# Mutating a minibinder against polyhydroxyalkanoic acid synthase

The starting design is an 89-residue minibinder that lays its second and third helices across a largely nonpolar patch of polyhydroxyalkanoic acid synthase.

Target sequence, possibly a single domain of the protein: MQVAIPHQLGREEVRRRLKSNSHSIADAVPGGMAEVTTDWPSEDRMVMNIKAMGQDLTGHVDIADSEVVFVVELPAALGFIKPMVEGAIRQQGERLVAPPREDKPADES

Starting binder sequence: SIEEEVEETIRKLERSIRTLETLRERHGKRYTQEDLDVIKFAIKMQRFLVKELRKEGLTDFEKQNRVNFARKVLAAVNKFIEKLEKKLQ

The two are predicted to dock like this:
Amino acid sequence: MQVAIPHQLGREEVRRRLKSNSHSIADAVPGGMAEVTTDWPSEDRMVMNIKAMGQDLTGHVDIADSEVVFVVELPAALGFIKPMVEGAIRQQGERLVAPPREDKPADES
Amino acid sequence: SIEEEVEETIRKLERSIRTLETLRERHGKRYTQEDLDVIKFAIKMQRFLVKELRKEGLTDFEKQNRVNFARKVLAAVNKFIEKLEKKLQ
């Protein structure tokens, strides 16, 4: 399955956010329910292995200039949770590329 | 209260597990191997969620996150149960 999330951050900022927030991928489920490992075969692709509740899933994230593409390999037997997985990916992807909050600068001293 | 939501969610998960076990026991020969694999996975997922909801020392935030996730799983499993029951008609 594939979910594309548009962004206006540019590749380097998205890459920086993915690397600094790699632990947040597991936040799509409550703590301890999933193990996620990541690796970077290139600057624009992050691969993922997801172990959750006895399942071993694979996927990757492709970074482009104006979008981030999440790809997850979901077996047919897990098709019943596909809408839930797609929604979770979209929510986490939109959080990843969200603009910073501008209520108050953190460096104001 | 969040405590009441946790208990209600556990009861729903346990009911769903019992329903799946009953369908498998009584009608398992009528289901494909793929259906049987899904039943096994759905039971395993829901048993894990019951264990997570029963953990001690959870903050209200952690309890709410677990309830929210479990409700999504219940919705998906309920749709699957409806599919299984229609095969018996």

Binder helix 2 runs from target A77, L78 and F80 past M53 to M33. Helix 3 covers target V29 and P30, in a loop, and F80, I81 and M84, in a helix.

Nothing here is measured; every structure and every effect on binding is predicted. Each design is made from, and compared with, the template, meaning the best design up to that point.

## 1. M45L

How is predicted binding affected by M45L?

It isn't, really. On helix 2, M45 reaches target M53 and F80, while leucine reaches only M53. The lost contact seems dispensable, and the starting design remains the template.

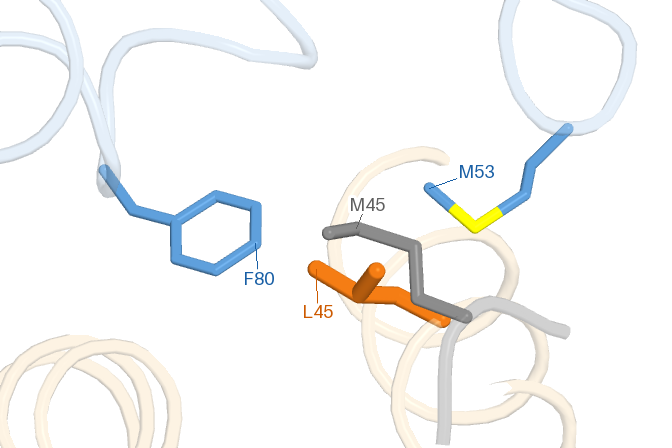
M45L beside target M53 and F80, with the old side chain gray, the new one orange and target residues blue. Here and below, any dashes link polar atoms that lie close in one sampled model; some don't hold up in repeat predictions, and the text doesn't count them.

## 2. V38S

Say we engineer V38S into the binder. Gain, loss, or no real change in predicted binding?

A large gain. V38, on helix 2, rests against target A77 and F80. Serine keeps the F80 contact and hydrogen-bonds to the A77 backbone, so a small hydroxyl appears to suit this loop. Elsewhere, binder E34 meets target A76, binder K44 bonds to the backbone of target G54, and the binder's own F80 meets target F80. This design becomes the template.

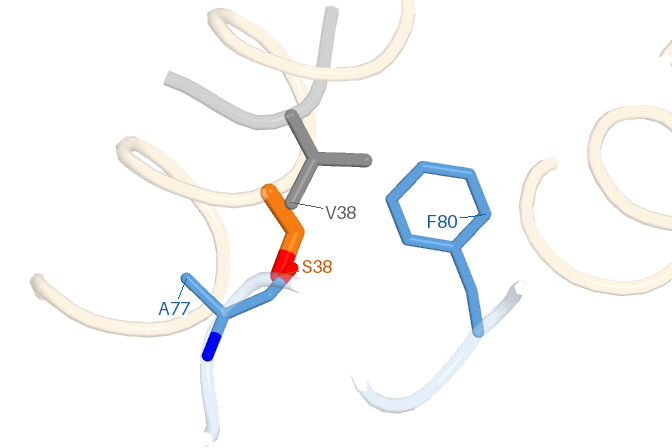
V38S beside target A77 and F80.

## 3. E52Q

Does E52Q render the binder less effective at binding the target?

No; it is predicted to be about equally effective. Glutamate and glutamine both lie against target M33 from helix 2, suggesting that the charge matters little. The template keeps E52.

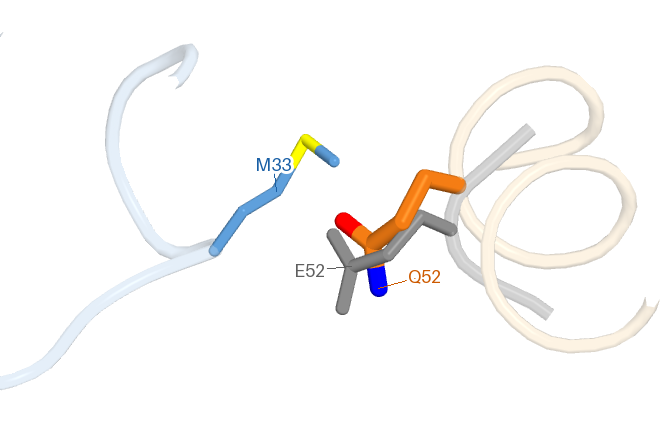
E52Q beside target M33.

## 4. F48Q

Does the F48Q design bind the target more tightly than the template does?

No, about as tightly, by prediction. F48, on helix 2, touches target M33 and M53. Glutamine keeps only M53, which binder L49 now also reaches, perhaps compensating for the ring. The template is unchanged.

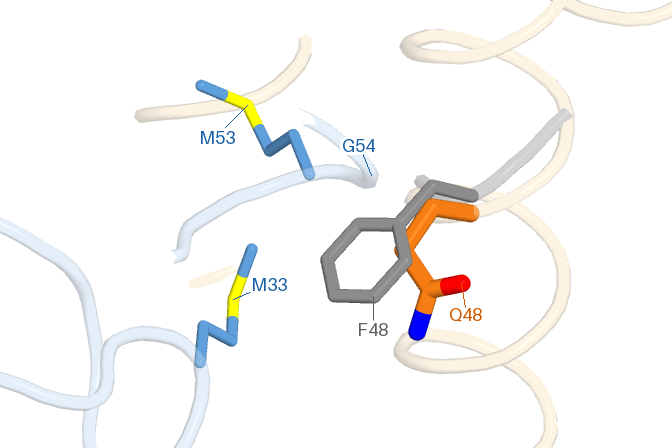
F48Q with target M33, M53 and G54.

## 5. S38D

How is modelled binding affected by S38D?

Very negatively. Aspartate still touches target A77 and F80 but loses serine's hydrogen bond, and binder F41 shifts from target A77 to F80. A carboxylate cannot donate a hydrogen bond as a hydroxyl can, and its charge is probably costly beside nonpolar residues. S38 stays.

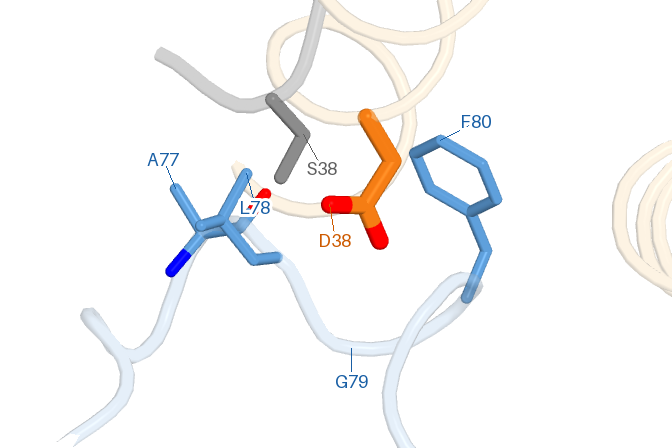
S38D with target A77, L78, G79 and F80.

## 6. F41E+N65R

Say we introduce F41E+N65R. Gain, loss, or no real change in computed binding?

A gain. On helix 2, F41 contacts target Q55, A77 and L78; glutamate keeps L78 and hydrogen-bonds to Q55. On helix 3, N65 touches target P30; the longer arginine also bonds to the backbone of target D27 and V29. Binder E34 and S38 lose contact with target A76 and F80, respectively. The new hydrogen bonds plausibly outweigh those losses, though neither mutation can be credited alone. Both enter the template.

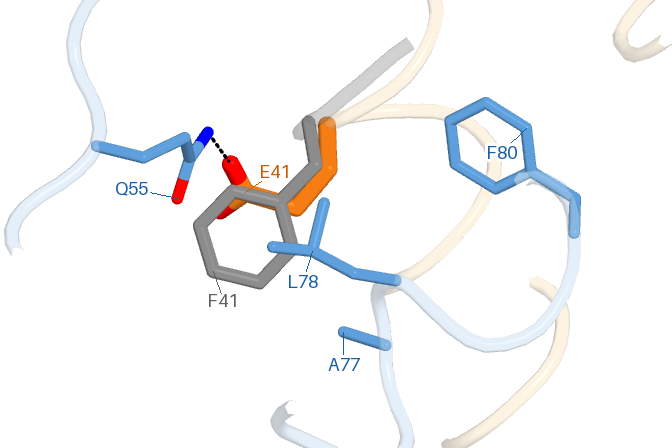
F41E with target Q55, A77, L78 and F80.

## 7. E41M+V73I

Does E41M+V73I make the binder less effective?

No; its expected binding is about the same. Methionine trades the hydrogen bond to target Q55 for simple contact and still touches target L78. On helix 3, isoleucine meets target M84 as valine does. The Q55 bond therefore looks replaceable. Neither mutation is kept.

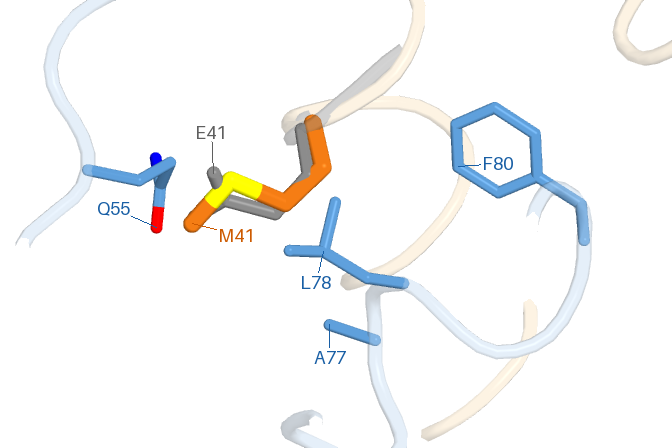
E41M with target Q55, A77, L78 and F80.

## 8. R66M

Is the R66M design predicted to bind more tightly than the template?

No, about as tightly. On helix 3, methionine preserves arginine's contact with target P30 but not its bond to the target G31 backbone. Binder R65 also loses its bond to target V29. These bonds may add little because water competes for the same groups. R66 stays.

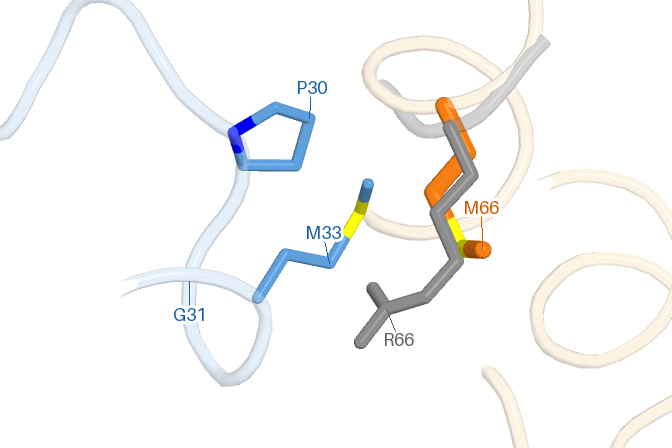
R66M with target P30, G31 and M33.

## 9. A42L

How is predicted binding affected by A42L?

Negatively, by a wide margin. A42, on helix 2, sits against target F80. Leucine touches that ring too, but binder V77 loses it and binder M45 loses target I81, although binder L49 gains target M53. The extra bulk probably disrupts a close fit. The template keeps alanine.

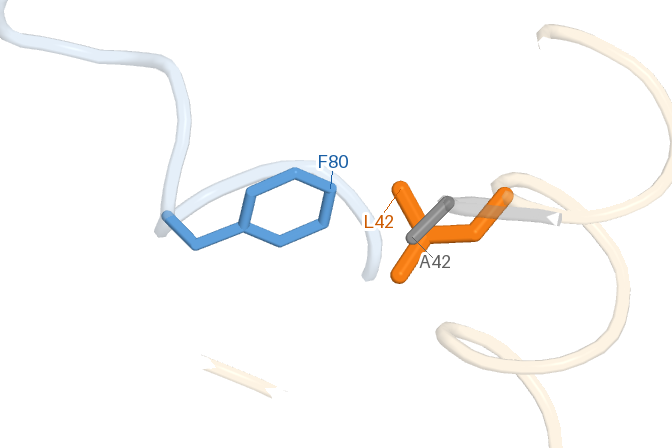
A42L beside target F80.

## 10. A42V+F69M

Say we build in A42V+F69M. Gain, loss, or no real change in modelled binding?

A loss. Valine still meets target F80, but binder S38 loses its bond to target A77. On helix 3, F69 spans target V29, P30, M33, M53 and M84, and methionine keeps all but M33. Crowding at position 42, removal of the ring, or both could be responsible. The template stands.

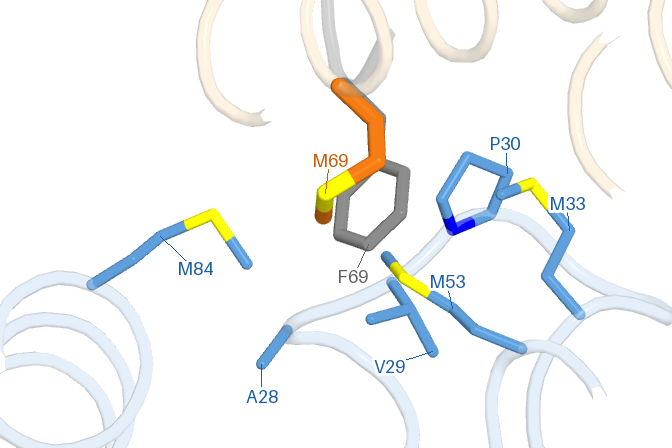
F69M with target A28, V29, P30, M33, M53 and M84.

## 11. F48Q+E52V

Does F48Q+E52V render the binder less effective?

No; it is computed to be about equally effective. Glutamine again keeps target M53 and gives up M33, while valine takes over glutamate's contact with M33. Binder L49 gains target M53 and binder R66 gains target M33, while binder R65 loses its bond to target V29. Neighbors seem able to cover these methionines. Neither mutation is carried forward.

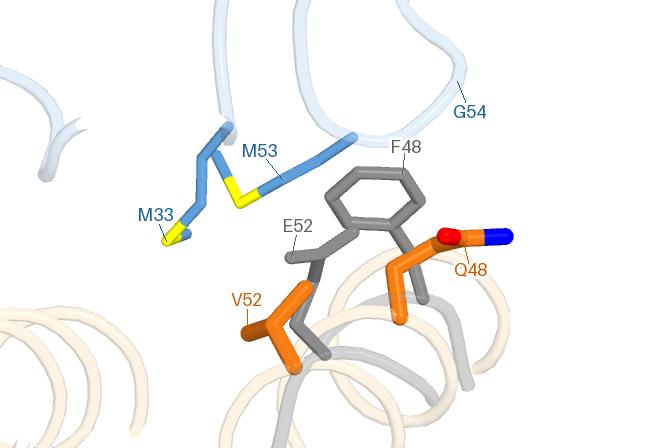
F48Q+E52V with target M33, M53 and G54.

## 12. A42F+F48A

Does the A42F+F48A design bind more tightly than the template does?

No, it is predicted to bind far less tightly. In the template, A42 touches target F80, and F48 touches target M33 and M53. The mutant cannot be placed reliably, so no new contacts explain the result. A ring in alanine's small space is a plausible cause, but F48A may contribute. Both are dropped.

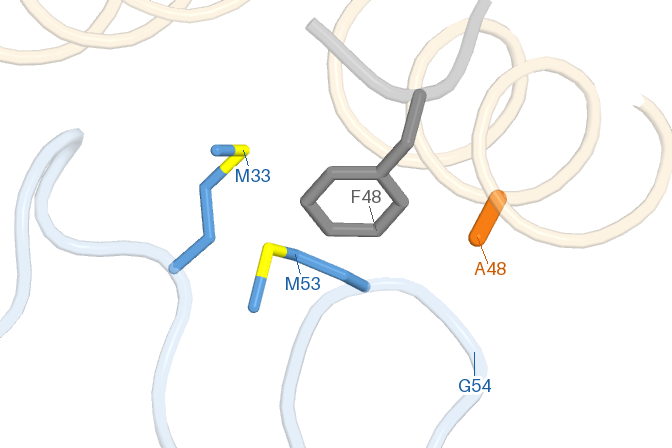
F48A with target M33, M53 and G54.

## 13. M45R+F80M

How is computed binding affected by M45R+F80M in the binder?

Negatively. M45 lies among target M53, F80 and I81; arginine instead bonds to the M53 backbone and touches target L78. On helix 3, binder M80 meets target F80 as phenylalanine does. Despite some new contacts elsewhere, binder S38 and E41 lose their bonds to target A77 and Q55. A charge in this nonpolar patch may unsettle helix 2, though the mutations are not tested separately. The template is unchanged.

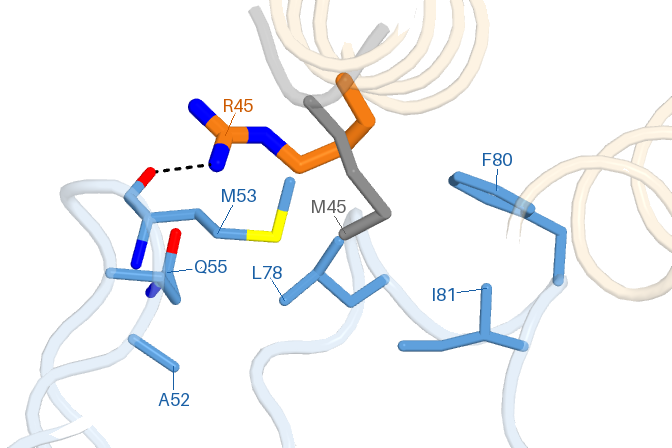
M45R with target A52, M53, Q55, L78, F80 and I81.

## 14. A42K+R65L

Say we engineer in A42K+R65L. Gain, loss, or no real change in predicted binding?

A large loss, and the binder docks differently. Position 42 leaves target F80 for G31, while position 65 gives up its bonds to target D27 and V29 and lands by A77. Lysine probably fits alanine's space poorly, and leucine's side chain cannot hydrogen-bond; either could drive the shift. Neither is kept.

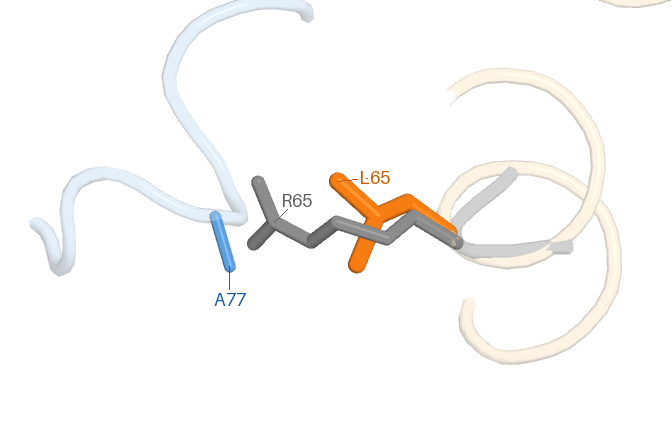
R65L beside target A77, with the old binder laid onto the new pose.

## 15. R66F+F80V

Does R66F+F80V leave the binder less effective?

Yes, less effective, by prediction. F66 touches target P30 and M33 but lacks arginine's bond to G31, and the smaller binder V80 still reaches target F80. Some contacts form elsewhere, yet binder S38 and R65 lose their bonds to target A77 and V29. Since R66M tolerates losing the G31 and V29 bonds, the S38 bond is the likelier cost. The template stands.

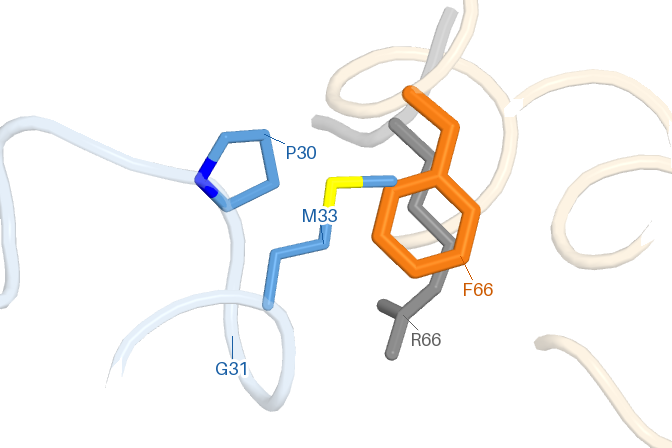
R66F with target P30, G31 and M33.

## 16. E41I+K44L

Is the E41I+K44L design expected to bind more tightly than the template?

No, about as tightly. Isoleucine gives up the bond to target Q55 and lies against target A77, L78 and F80. Nearby on helix 2, leucine loses lysine's bond to target G54 and finds no lasting partner. Added nonpolar contact, including binder S38 against target F80, may offset the missing bonds. Neither mutation is adopted.

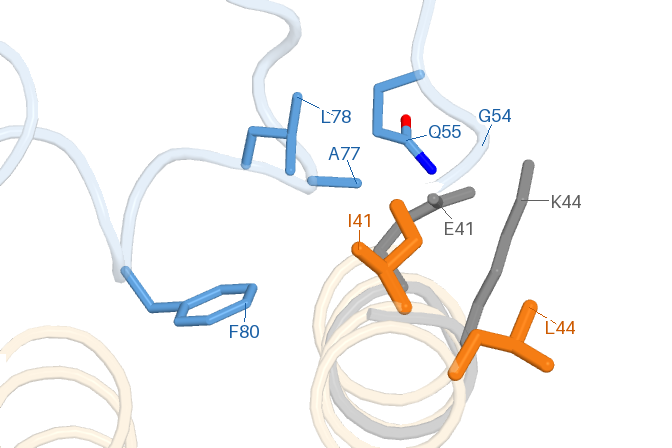
E41I+K44L with target G54, Q55, A77, L78 and F80.

## 17. E34Q+F80Y

How is modelled binding affected by E34Q+F80Y in the binder?

Hardly at all. Position 34, on helix 2, only grazes target A76 with either side chain. Tyrosine preserves phenylalanine's contact with target F80, and its hydroxyl apparently adds little. The template is unchanged.

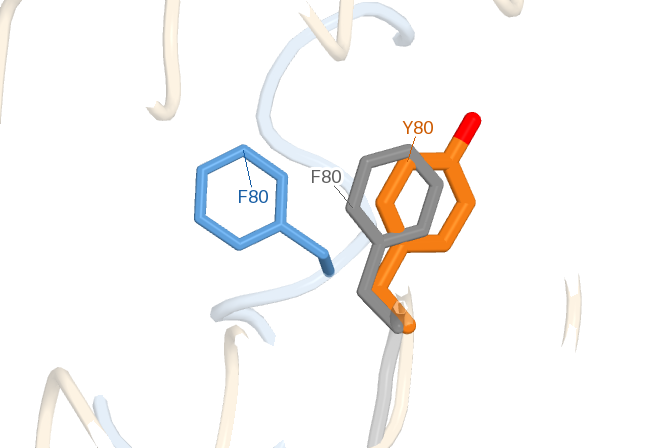
Binder F80Y beside target F80.

## 18. F48I+V73L

Say we introduce F48I+V73L. Gain, loss, or no real change in predicted binding?

A gain. Isoleucine keeps target M53 and releases M33, while leucine, like valine, meets target M84. Binder E34 and S38 regain target A76 and F80, respectively. The new shapes may seat the helices better, but the contacts do not reveal which mutation matters. Both enter the template.

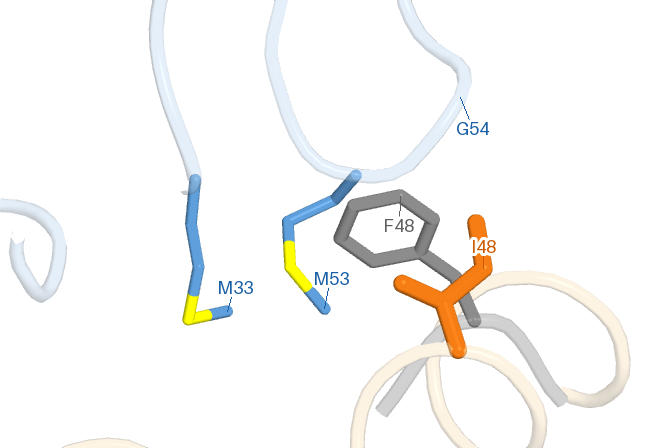
F48I with target M33, M53 and G54.

## 19. E52R+F80L

Does E52R+F80L render the binder less effective?

No; it is predicted to be about equally effective. Arginine keeps the contact with target M33 and adds a bond to the target G32 backbone. Leucine maintains the contact with target F80, which binder A76 now shares. The additions bring no evident net benefit, and the template stays as it is.

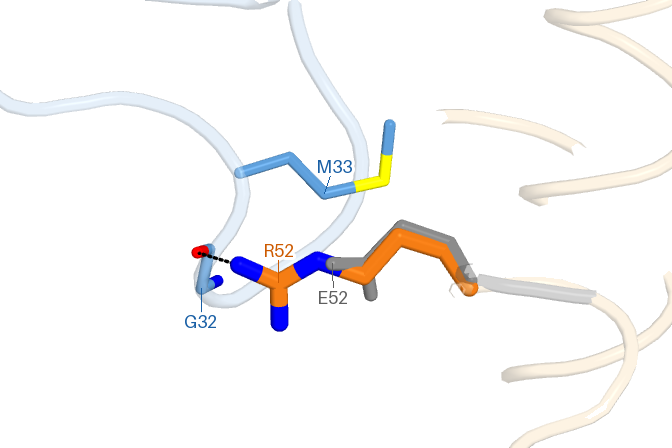
E52R with target G32 and M33.

## What the predictions favor

The best design overall carries V38S+F41E+F48I+N65R+V73L. Its interface is modelled with confidence, and its predicted binding is far better than that of the starting design.

Its sequence: SIEEEVEETIRKLERSIRTLETLRERHGKRYTQEDLDSIKEAIKMQRILVKELRKEGLTDFEKQRRVNFARKLLAAVNKFIEKLEKKLQ

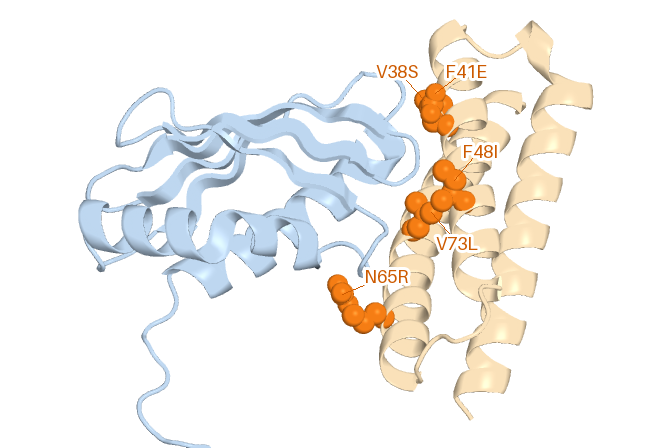
The whole final complex, with the target pale blue, the binder pale orange and side chains that differ from the start as orange spheres.

The predictions favor a close nonpolar fit around target F80, M53 and M84, bordered by hydrogen bonds to loop backbones. The clearest preferences are serine at binder position 38, bonding to target A77, and alanine at 42, leaving room for target F80.

Paired mutations give less certain support to other binder positions: arginine at 65 for the backbone of target D27 and V29, phenylalanine at 69, an uncharged, nonpolar side chain at 45, and isoleucine at 48 together with leucine at 73. Binder positions 34, 41, 44 and 52 tolerate the alternatives tried, 66 accepts methionine, and 80 accepts tyrosine or leucine.

The predictions argue against aspartate or valine at binder position 38, anything larger than alanine at 42, and changes elsewhere that cost S38 its hydrogen bond.